Client: The target is a bacterial YCII-related domain-containing protein.

Target sequence: MCLHAKVSAMAKYLISFPSAAMVVPDDEWEAVGRDSHAVIEEAKAAGVYVFGGGIDEDTPPVLVSADGTVAVGGYPWAPPLDGGFTVLELPSREEAIAWAARIANACRCNQELRVFQFDPQS

Starting minibinder: MPSSSNRREARKLLREYRRFERRADRFFKREKRIARRGGSGGSIGSGNPLLNVFARRFKKSVKRAQRELRRTGDVDEGRRKLRRFKRFVRN

Structure prediction before any mutation:
Amino acid sequence: MCLHAKVSAMAKYLISFPSAAMVVPDDEWEAVGRDSHAVIEEAKAAGVYVFGGGIDEDTPPVLVSADGTVAVGGYPWAPPLDGGFTVLELPSREEAIAWAARIANACRCNQELRVFQFDPQS
Amino acid sequence: MPSSSNRREARKLLREYRRFERRADRFFKREKRIARRGGSGGSIGSGNPLLNVFARRFKKSVKRAQRELRRTGDVDEGRRKLRRFKRFVRN
Repeated sequence: MCLHAKVSAMAKYLISFPSAAMVVPDDEWEAVGRDSHAVIEEAKAAGVYVFGGGIDEDTPPVLVSADGTVAVGGYPWAPPLDGGFTVLELPSREEAIAWAARIANACRCNQELRVFQFDPQS
Repeated sequence: MPSSSNRREARKLLREYRRFERRADRFFKREKRIARRGGSGGSIGSGNPLLNVFARRFKKSVKRAQRELRRTGDVDEGRRKLRRFKRFVRN
């Protein structure tokens, strides 16, 4: 068996939580700050970190039409998109679940895990 | 009901909370500026890309602690919480 046959396809995984899911006891803020920073640094050191960030809730969303028209707000029938987002590039869903669990422990809240489809034209 | 002495101490502590809120706002604004510049300059920030989510949730926690202090008059608990909140923004 050659090494090429053992290489799993890398995929980008979205690991996220809405702002309301983050319920931190008053005495744990220092630890959450430290632990969440550490898990991101571990992902960078492992070479799997693509992007991380929180939605800037002070900048309201807009809907932009094909002709460039801008309307304030998002789709009214969709839940608002807020909270924290981490994108990792990983060789399997099993590894993505393991990373999501580490992030959930560090942030003290459950993480939603989604996978981006590969598009060879991207 | 809390005594007039306890109400005065609670009001004094609430003023300390408001001063701390301004300190926390300055801390979060500094961290946001550092993150936008990639951490160059004299200040080493947290490097935490989730800072704005933490900032909103942290500010809500501080506001809740103030509401509980107003409701209960429990100055000792209010002081203990404020000390712990300060540790989060100390660096």

Consultant: All structures and outcomes here are computed predictions, so experiments might show something different.

Client: The first step makes Arg57Trp and Phe88Lys in the binder. Arg57 hydrogen-bonds to the backbone of target Ser19 and Met22, and both old residues touch target Trp29.

Consultant: Predicted affinity falls sharply, and no reliable pose emerges. Losing those bonds and the cover over Trp29 may both hurt. The start remains the parent, the design each step builds on.

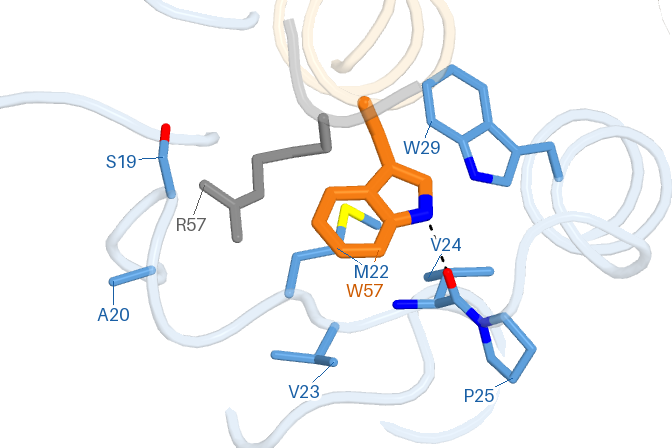
Arg57Trp near target Ser19, Met22 and Trp29, with the old side chain gray, the new orange and target residues blue. Here and below, any dashes link polar atoms that lie close in one sampled model; the text goes by what most predictions agree on, which may be fewer bonds.

Client: What about Phe58Tyr with Phe88Val? Both phenylalanines rest against target Trp29, and Phe88 also meets target Gly33.

Consultant: Predicted binding is about level, so the parent stays. Both replacements still reach Trp29, suggesting that other side chains can supply this packing.

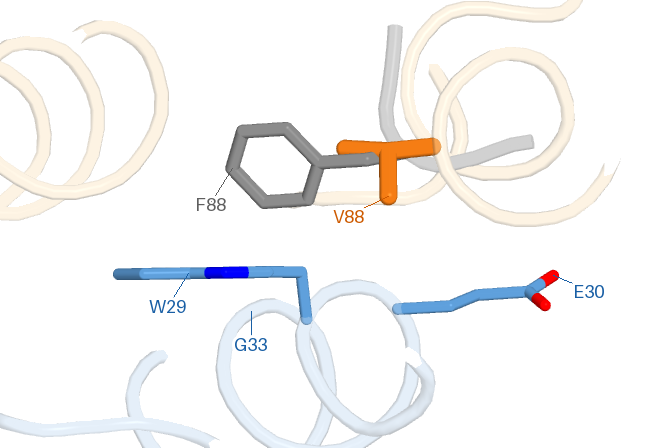
Phe88Val beside target Trp29, Glu30 and Gly33.

Client: And Phe54Val with Ser61Asn? Phe54 sits among target Met22, Trp29, Val32 and Ser36, while Ser61 hydrogen-bonds to that tryptophan.

Consultant: This is expected to be a weaker binder, and its placement is uncertain. Valine probably underfills the ring's space, though either substitution could be responsible.

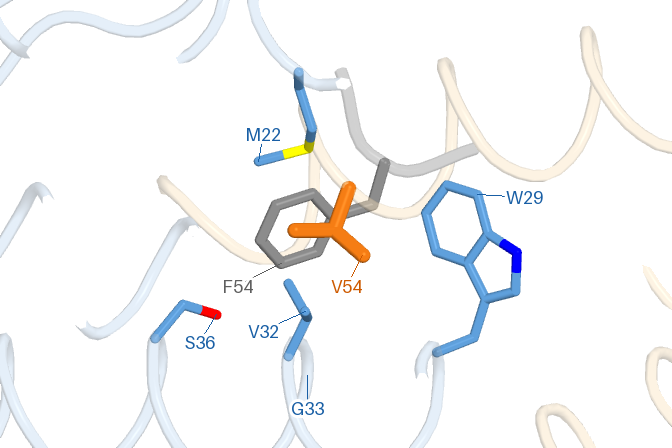
Phe54Val among target Met22, Trp29, Val32 and Ser36.

Client: Asn48Gln alters a loop residue that hydrogen-bonds to target Ser36.

Consultant: Predicted affinity hardly moves, and the parent stands. Glutamine keeps that bond and adds one to target Gly33's backbone, perhaps offset by losses such as binder Lys32's salt bridge to target Asp56.

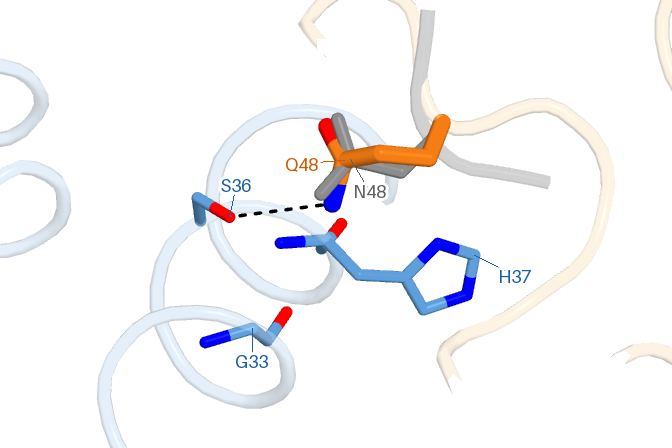
Asn48Gln near target Gly33, Ser36 and His37.

Client: How does Gly47Ser fare? This loop glycine only grazes target His37.

Consultant: It is predicted to bind better and becomes the parent. Serine also just brushes His37, so the contacts don't explain the gain. Replacing glycine may steady the loop.

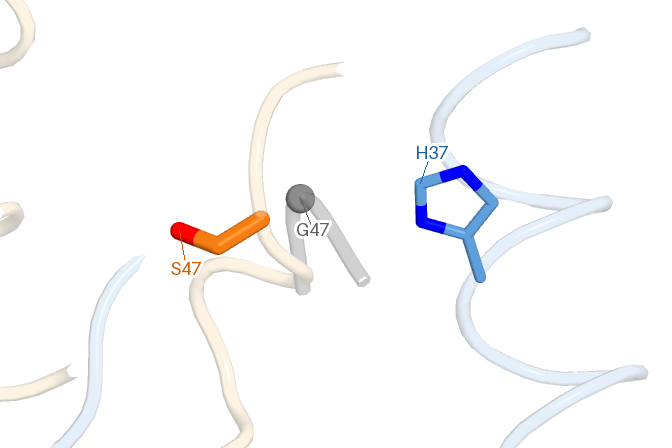
Gly47Ser beside target His37.

Client: Val53His is in the second helix, where valine lies against target Phe17, Gly54 and Gly83.

Consultant: By the model, this variant is far less likely to bind. Histidine reaches target Phe17, Ser19 and Gly83, while binder Arg57 loses its packing against target Met22. A larger, polar ring probably suits this tight spot poorly.

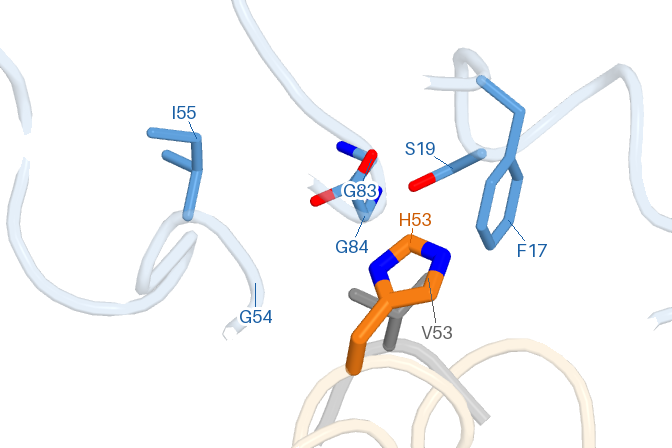
Val53His among target Phe17, Ser19, Gly54 and Gly83.

Client: Next is Leu50Phe, at a loop leucine touching target Gly53 and Gly84.

Consultant: Predicted affinity rises, and the substitution is carried forward. Phenylalanine keeps those contacts and adds target Phe17, Phe85 and Cys107. Its broad ring seems to fill a hydrophobic hollow over the target's strands more fully.

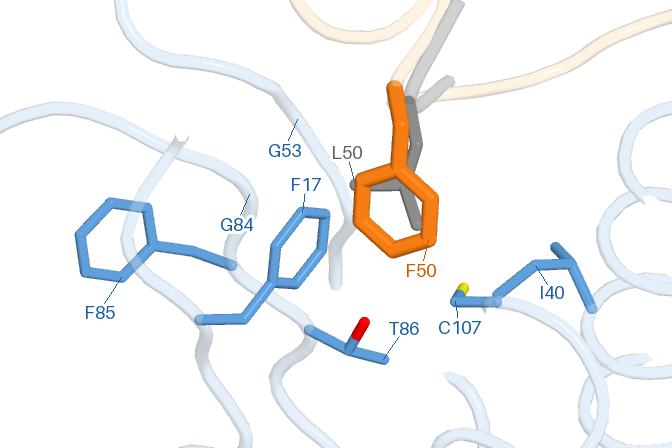
Leu50Phe among target Phe17, Gly53, Gly84, Phe85 and Cys107.

Client: What of Phe50Lys with Phe54Lys? One ring occupies that hollow, and the other the patch around target Met22 and Trp29.

Consultant: A much weaker binder is expected, with no dependable pose. Burying charges in place of aromatic rings is probably costly, though the substitutions aren't separated.

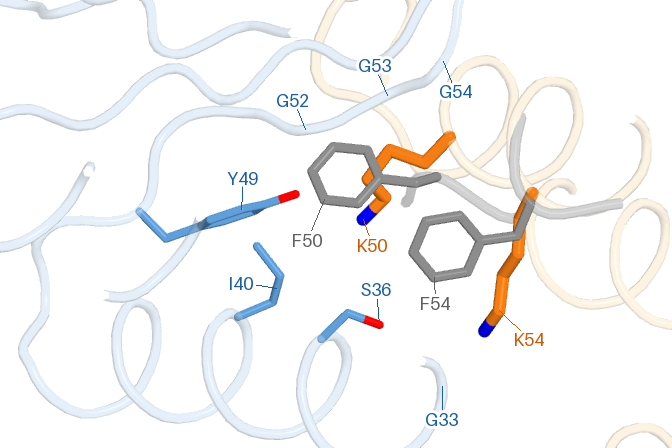
Phe50Lys and Phe54Lys laid onto the earlier pose, near target Ser36, Ile40 and Gly53.

Client: Ile44Val changes a loop residue with no consistent target contact.

Consultant: Modelled affinity is essentially unchanged, so isoleucine stays. Valine makes no lasting contact either, and a new salt bridge from binder Arg36 to target Asp56 brings no evident benefit.

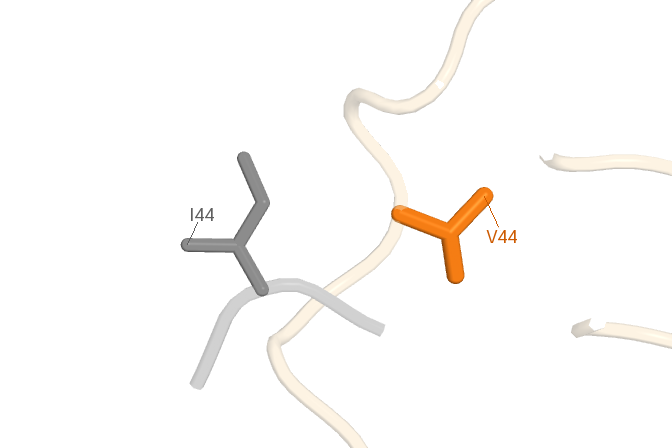
Ile44Val, with the old binder laid onto the new pose and no target residue close enough to draw.

Client: And Pro49Ala? Proline nestles against target Ile40 and Gly52, and its backbone hydrogen-bonds to that of target Gly54.

Consultant: The variant is predicted to bind worse. Alanine preserves the backbone bond but loses Ile40, and binder Phe50 loses target Phe85. Proline's ring likely supplies both packing and loop shape.

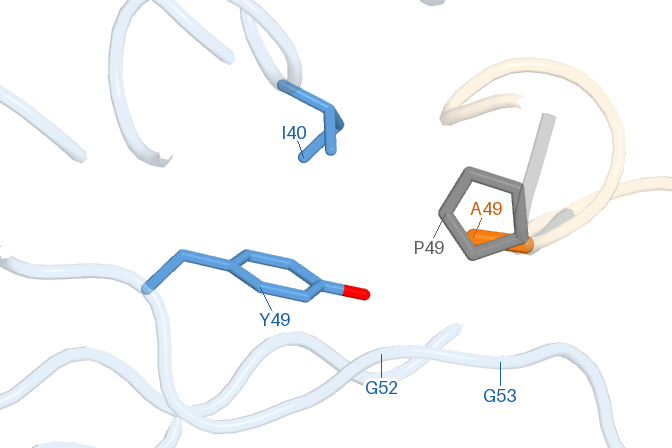
Pro49Ala near target Ile40, Tyr49 and Gly52.

Client: Arg87Asn is in the third helix, where arginine leans on target Glu30.

Consultant: Predicted binding holds steady, and the parent is retained. Asparagine touches Glu30 too, so the positive charge looks dispensable here.

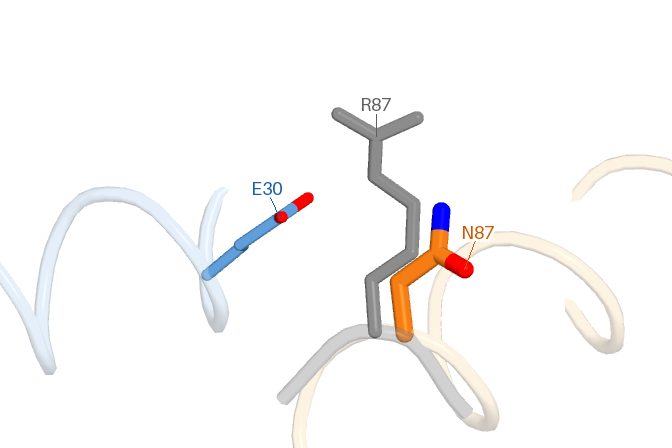
Arg87Asn beside target Glu30.

Client: This step pairs Gly45Leu with Arg84Ala. Gly45 has no stable target contact, while Arg84 touches target Asp27 and hydrogen-bonds to its backbone.

Consultant: The design is more likely to bind, by the model, and both substitutions enter the parent. Leucine skims target Gly33, alanine still touches Asp27, and binder Ile44 now settles against target Arg34 and His37. The loop may fit the target's helix better, but neither substitution can be credited alone.

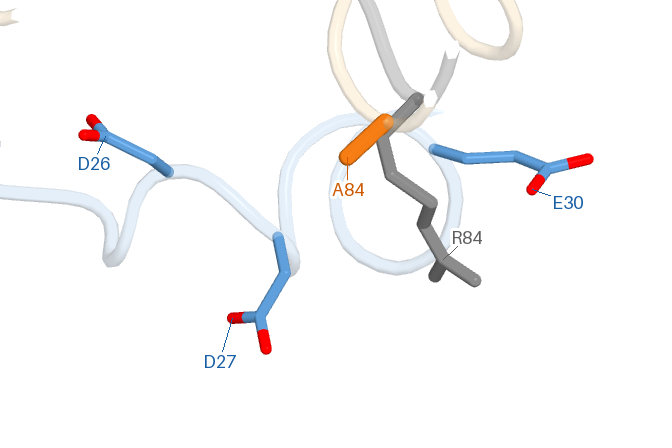
Arg84Ala near target Asp26, Asp27 and Glu30.

Client: What happens with Pro49Phe, replacing the proline against target Ile40 and Gly52?

Consultant: Predicted affinity falls steeply. Phenylalanine keeps the backbone bond and meets target Tyr49, Gly52 and Gly53, but loses Ile40. Binder Ser61's bond to target Trp29 also goes. With both smaller and larger replacements faring worse, proline's particular shape seems to matter.

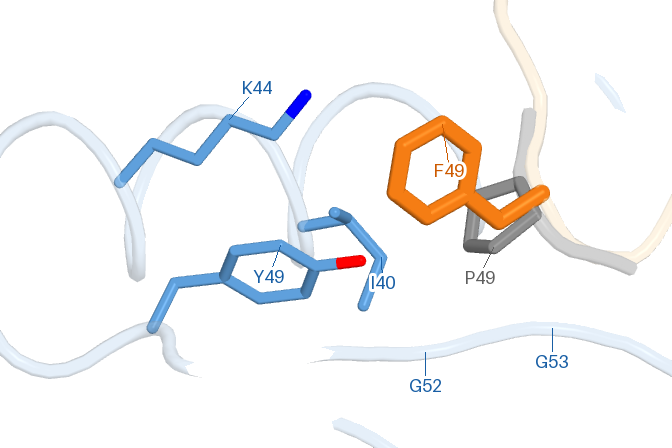
Pro49Phe near target Ile40, Tyr49, Gly52 and Gly53.

Client: How about Phe85Asp with Arg87Val? Binder Phe85 lies against target Asp26 and Trp29, and Arg87 forms a salt bridge with target Glu30.

Consultant: The pair is expected to give a weaker binder. Aspartate puts a negative charge near Asp26, valine scarcely reaches Glu30, and binder positions 85 and 61 both lose Trp29. Since position 87 tolerates asparagine, repulsion and lost packing at 85 are the likelier causes, though this isn't isolated.

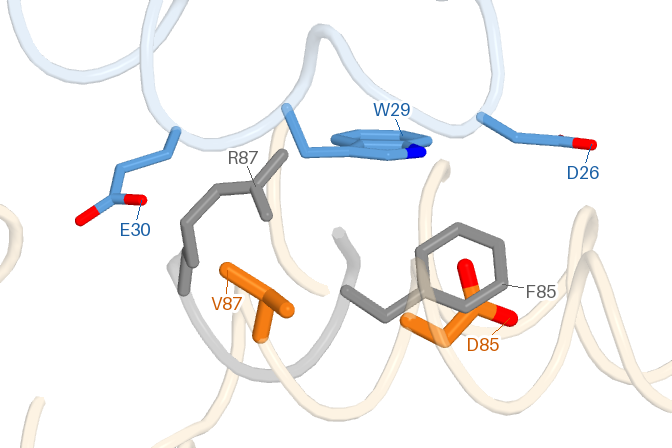
Phe85Asp and Arg87Val near target Asp26, Trp29 and Glu30.

Client: Asn48Arg replaces the asparagine hydrogen-bonded to target Ser36.

Consultant: By the model, binding is less likely. Arginine loses that bond and only brushes target Tyr49 and Gly52 through Gly54, while binder Pro49 loses its backbone bond to Gly54. Unlike glutamine, this long, charged side chain appears to displace the loop.

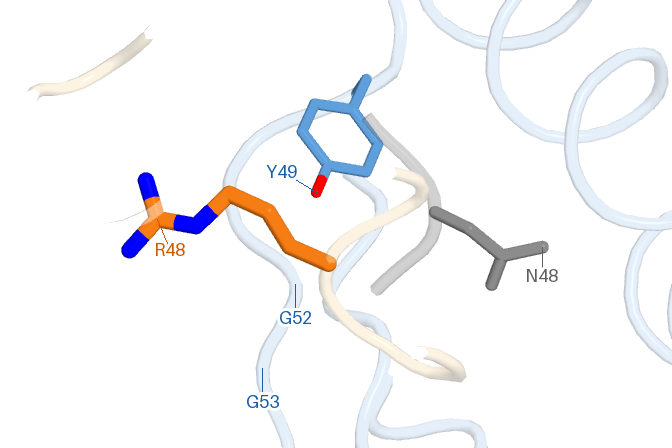
Asn48Arg near target Tyr49, Gly52 and Gly53, with the old binder laid onto the new pose.

Client: And Ser5Pro with Asn52Ser? Ser5 has no regular target contact, while Asn52 hydrogen-bonds to the backbone of target Gly54 and Ile55.

Consultant: Predicted affinity is much the same, and neither is kept. Pro5 makes no lasting contact, Ser52 bonds only to Gly54, and binder Phe50 gains target Ile40. The Ile55 bond may be optional.

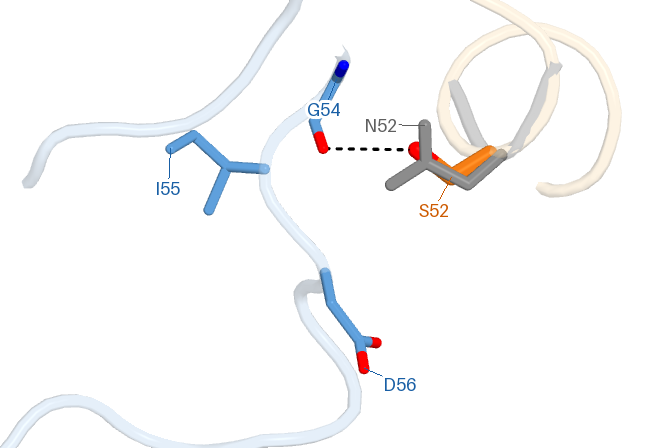
Asn52Ser near target Gly54, Ile55 and Asp56.

Client: Which design ranks best overall?

Consultant: The one carrying Gly45Leu, Gly47Ser, Leu50Phe and Arg84Ala. It is predicted to bind far better than the start, with a confidently modelled interface.

Final sequence: MPSSSNRREARKLLREYRRFERRADRFFKREKRIARRGGSGGSILSSNPFLNVFARRFKKSVKRAQRELRRTGDVDEGRRKLRAFKRFVRN

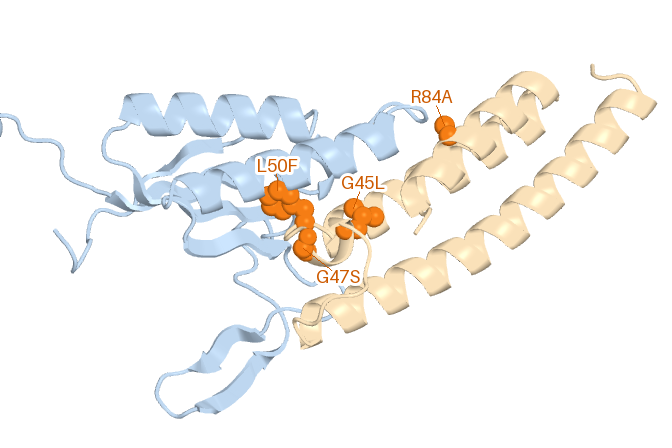
The final complex, with the target pale blue, the binder pale orange and side chains that differ from the start as orange spheres.

Client: So what does this target want from a binder?

Consultant: The predictions favor close hydrophobic packing over its glycine-rich strands, using binder Pro49, an aromatic ring at 50 and a compact valine at 53. In the adjoining loop, they favor serine at 47 and a neutral amide at 48 that reaches target Ser36. Binder Leu45 and Ala84 are supported only as a pair.

Target Trp29 is the other focus, surrounded by binder Phe54, Arg57, Phe58, Ser61, Phe85 and Phe88, with Arg57 and Ser61 also supplying hydrogen bonds. The evidence there comes from paired substitutions, and tyrosine at 58 with valine at 88 is tolerated. Binder Arg56, Arg80 and Lys81 pair with acidic target residues, though arginine seems unnecessary at 84 or 87.

The predictions argue against replacing binder Pro49, placing arginine at 48 or histidine at 53, burying charges at 50 and 54, and setting an acidic side chain beside target Asp26.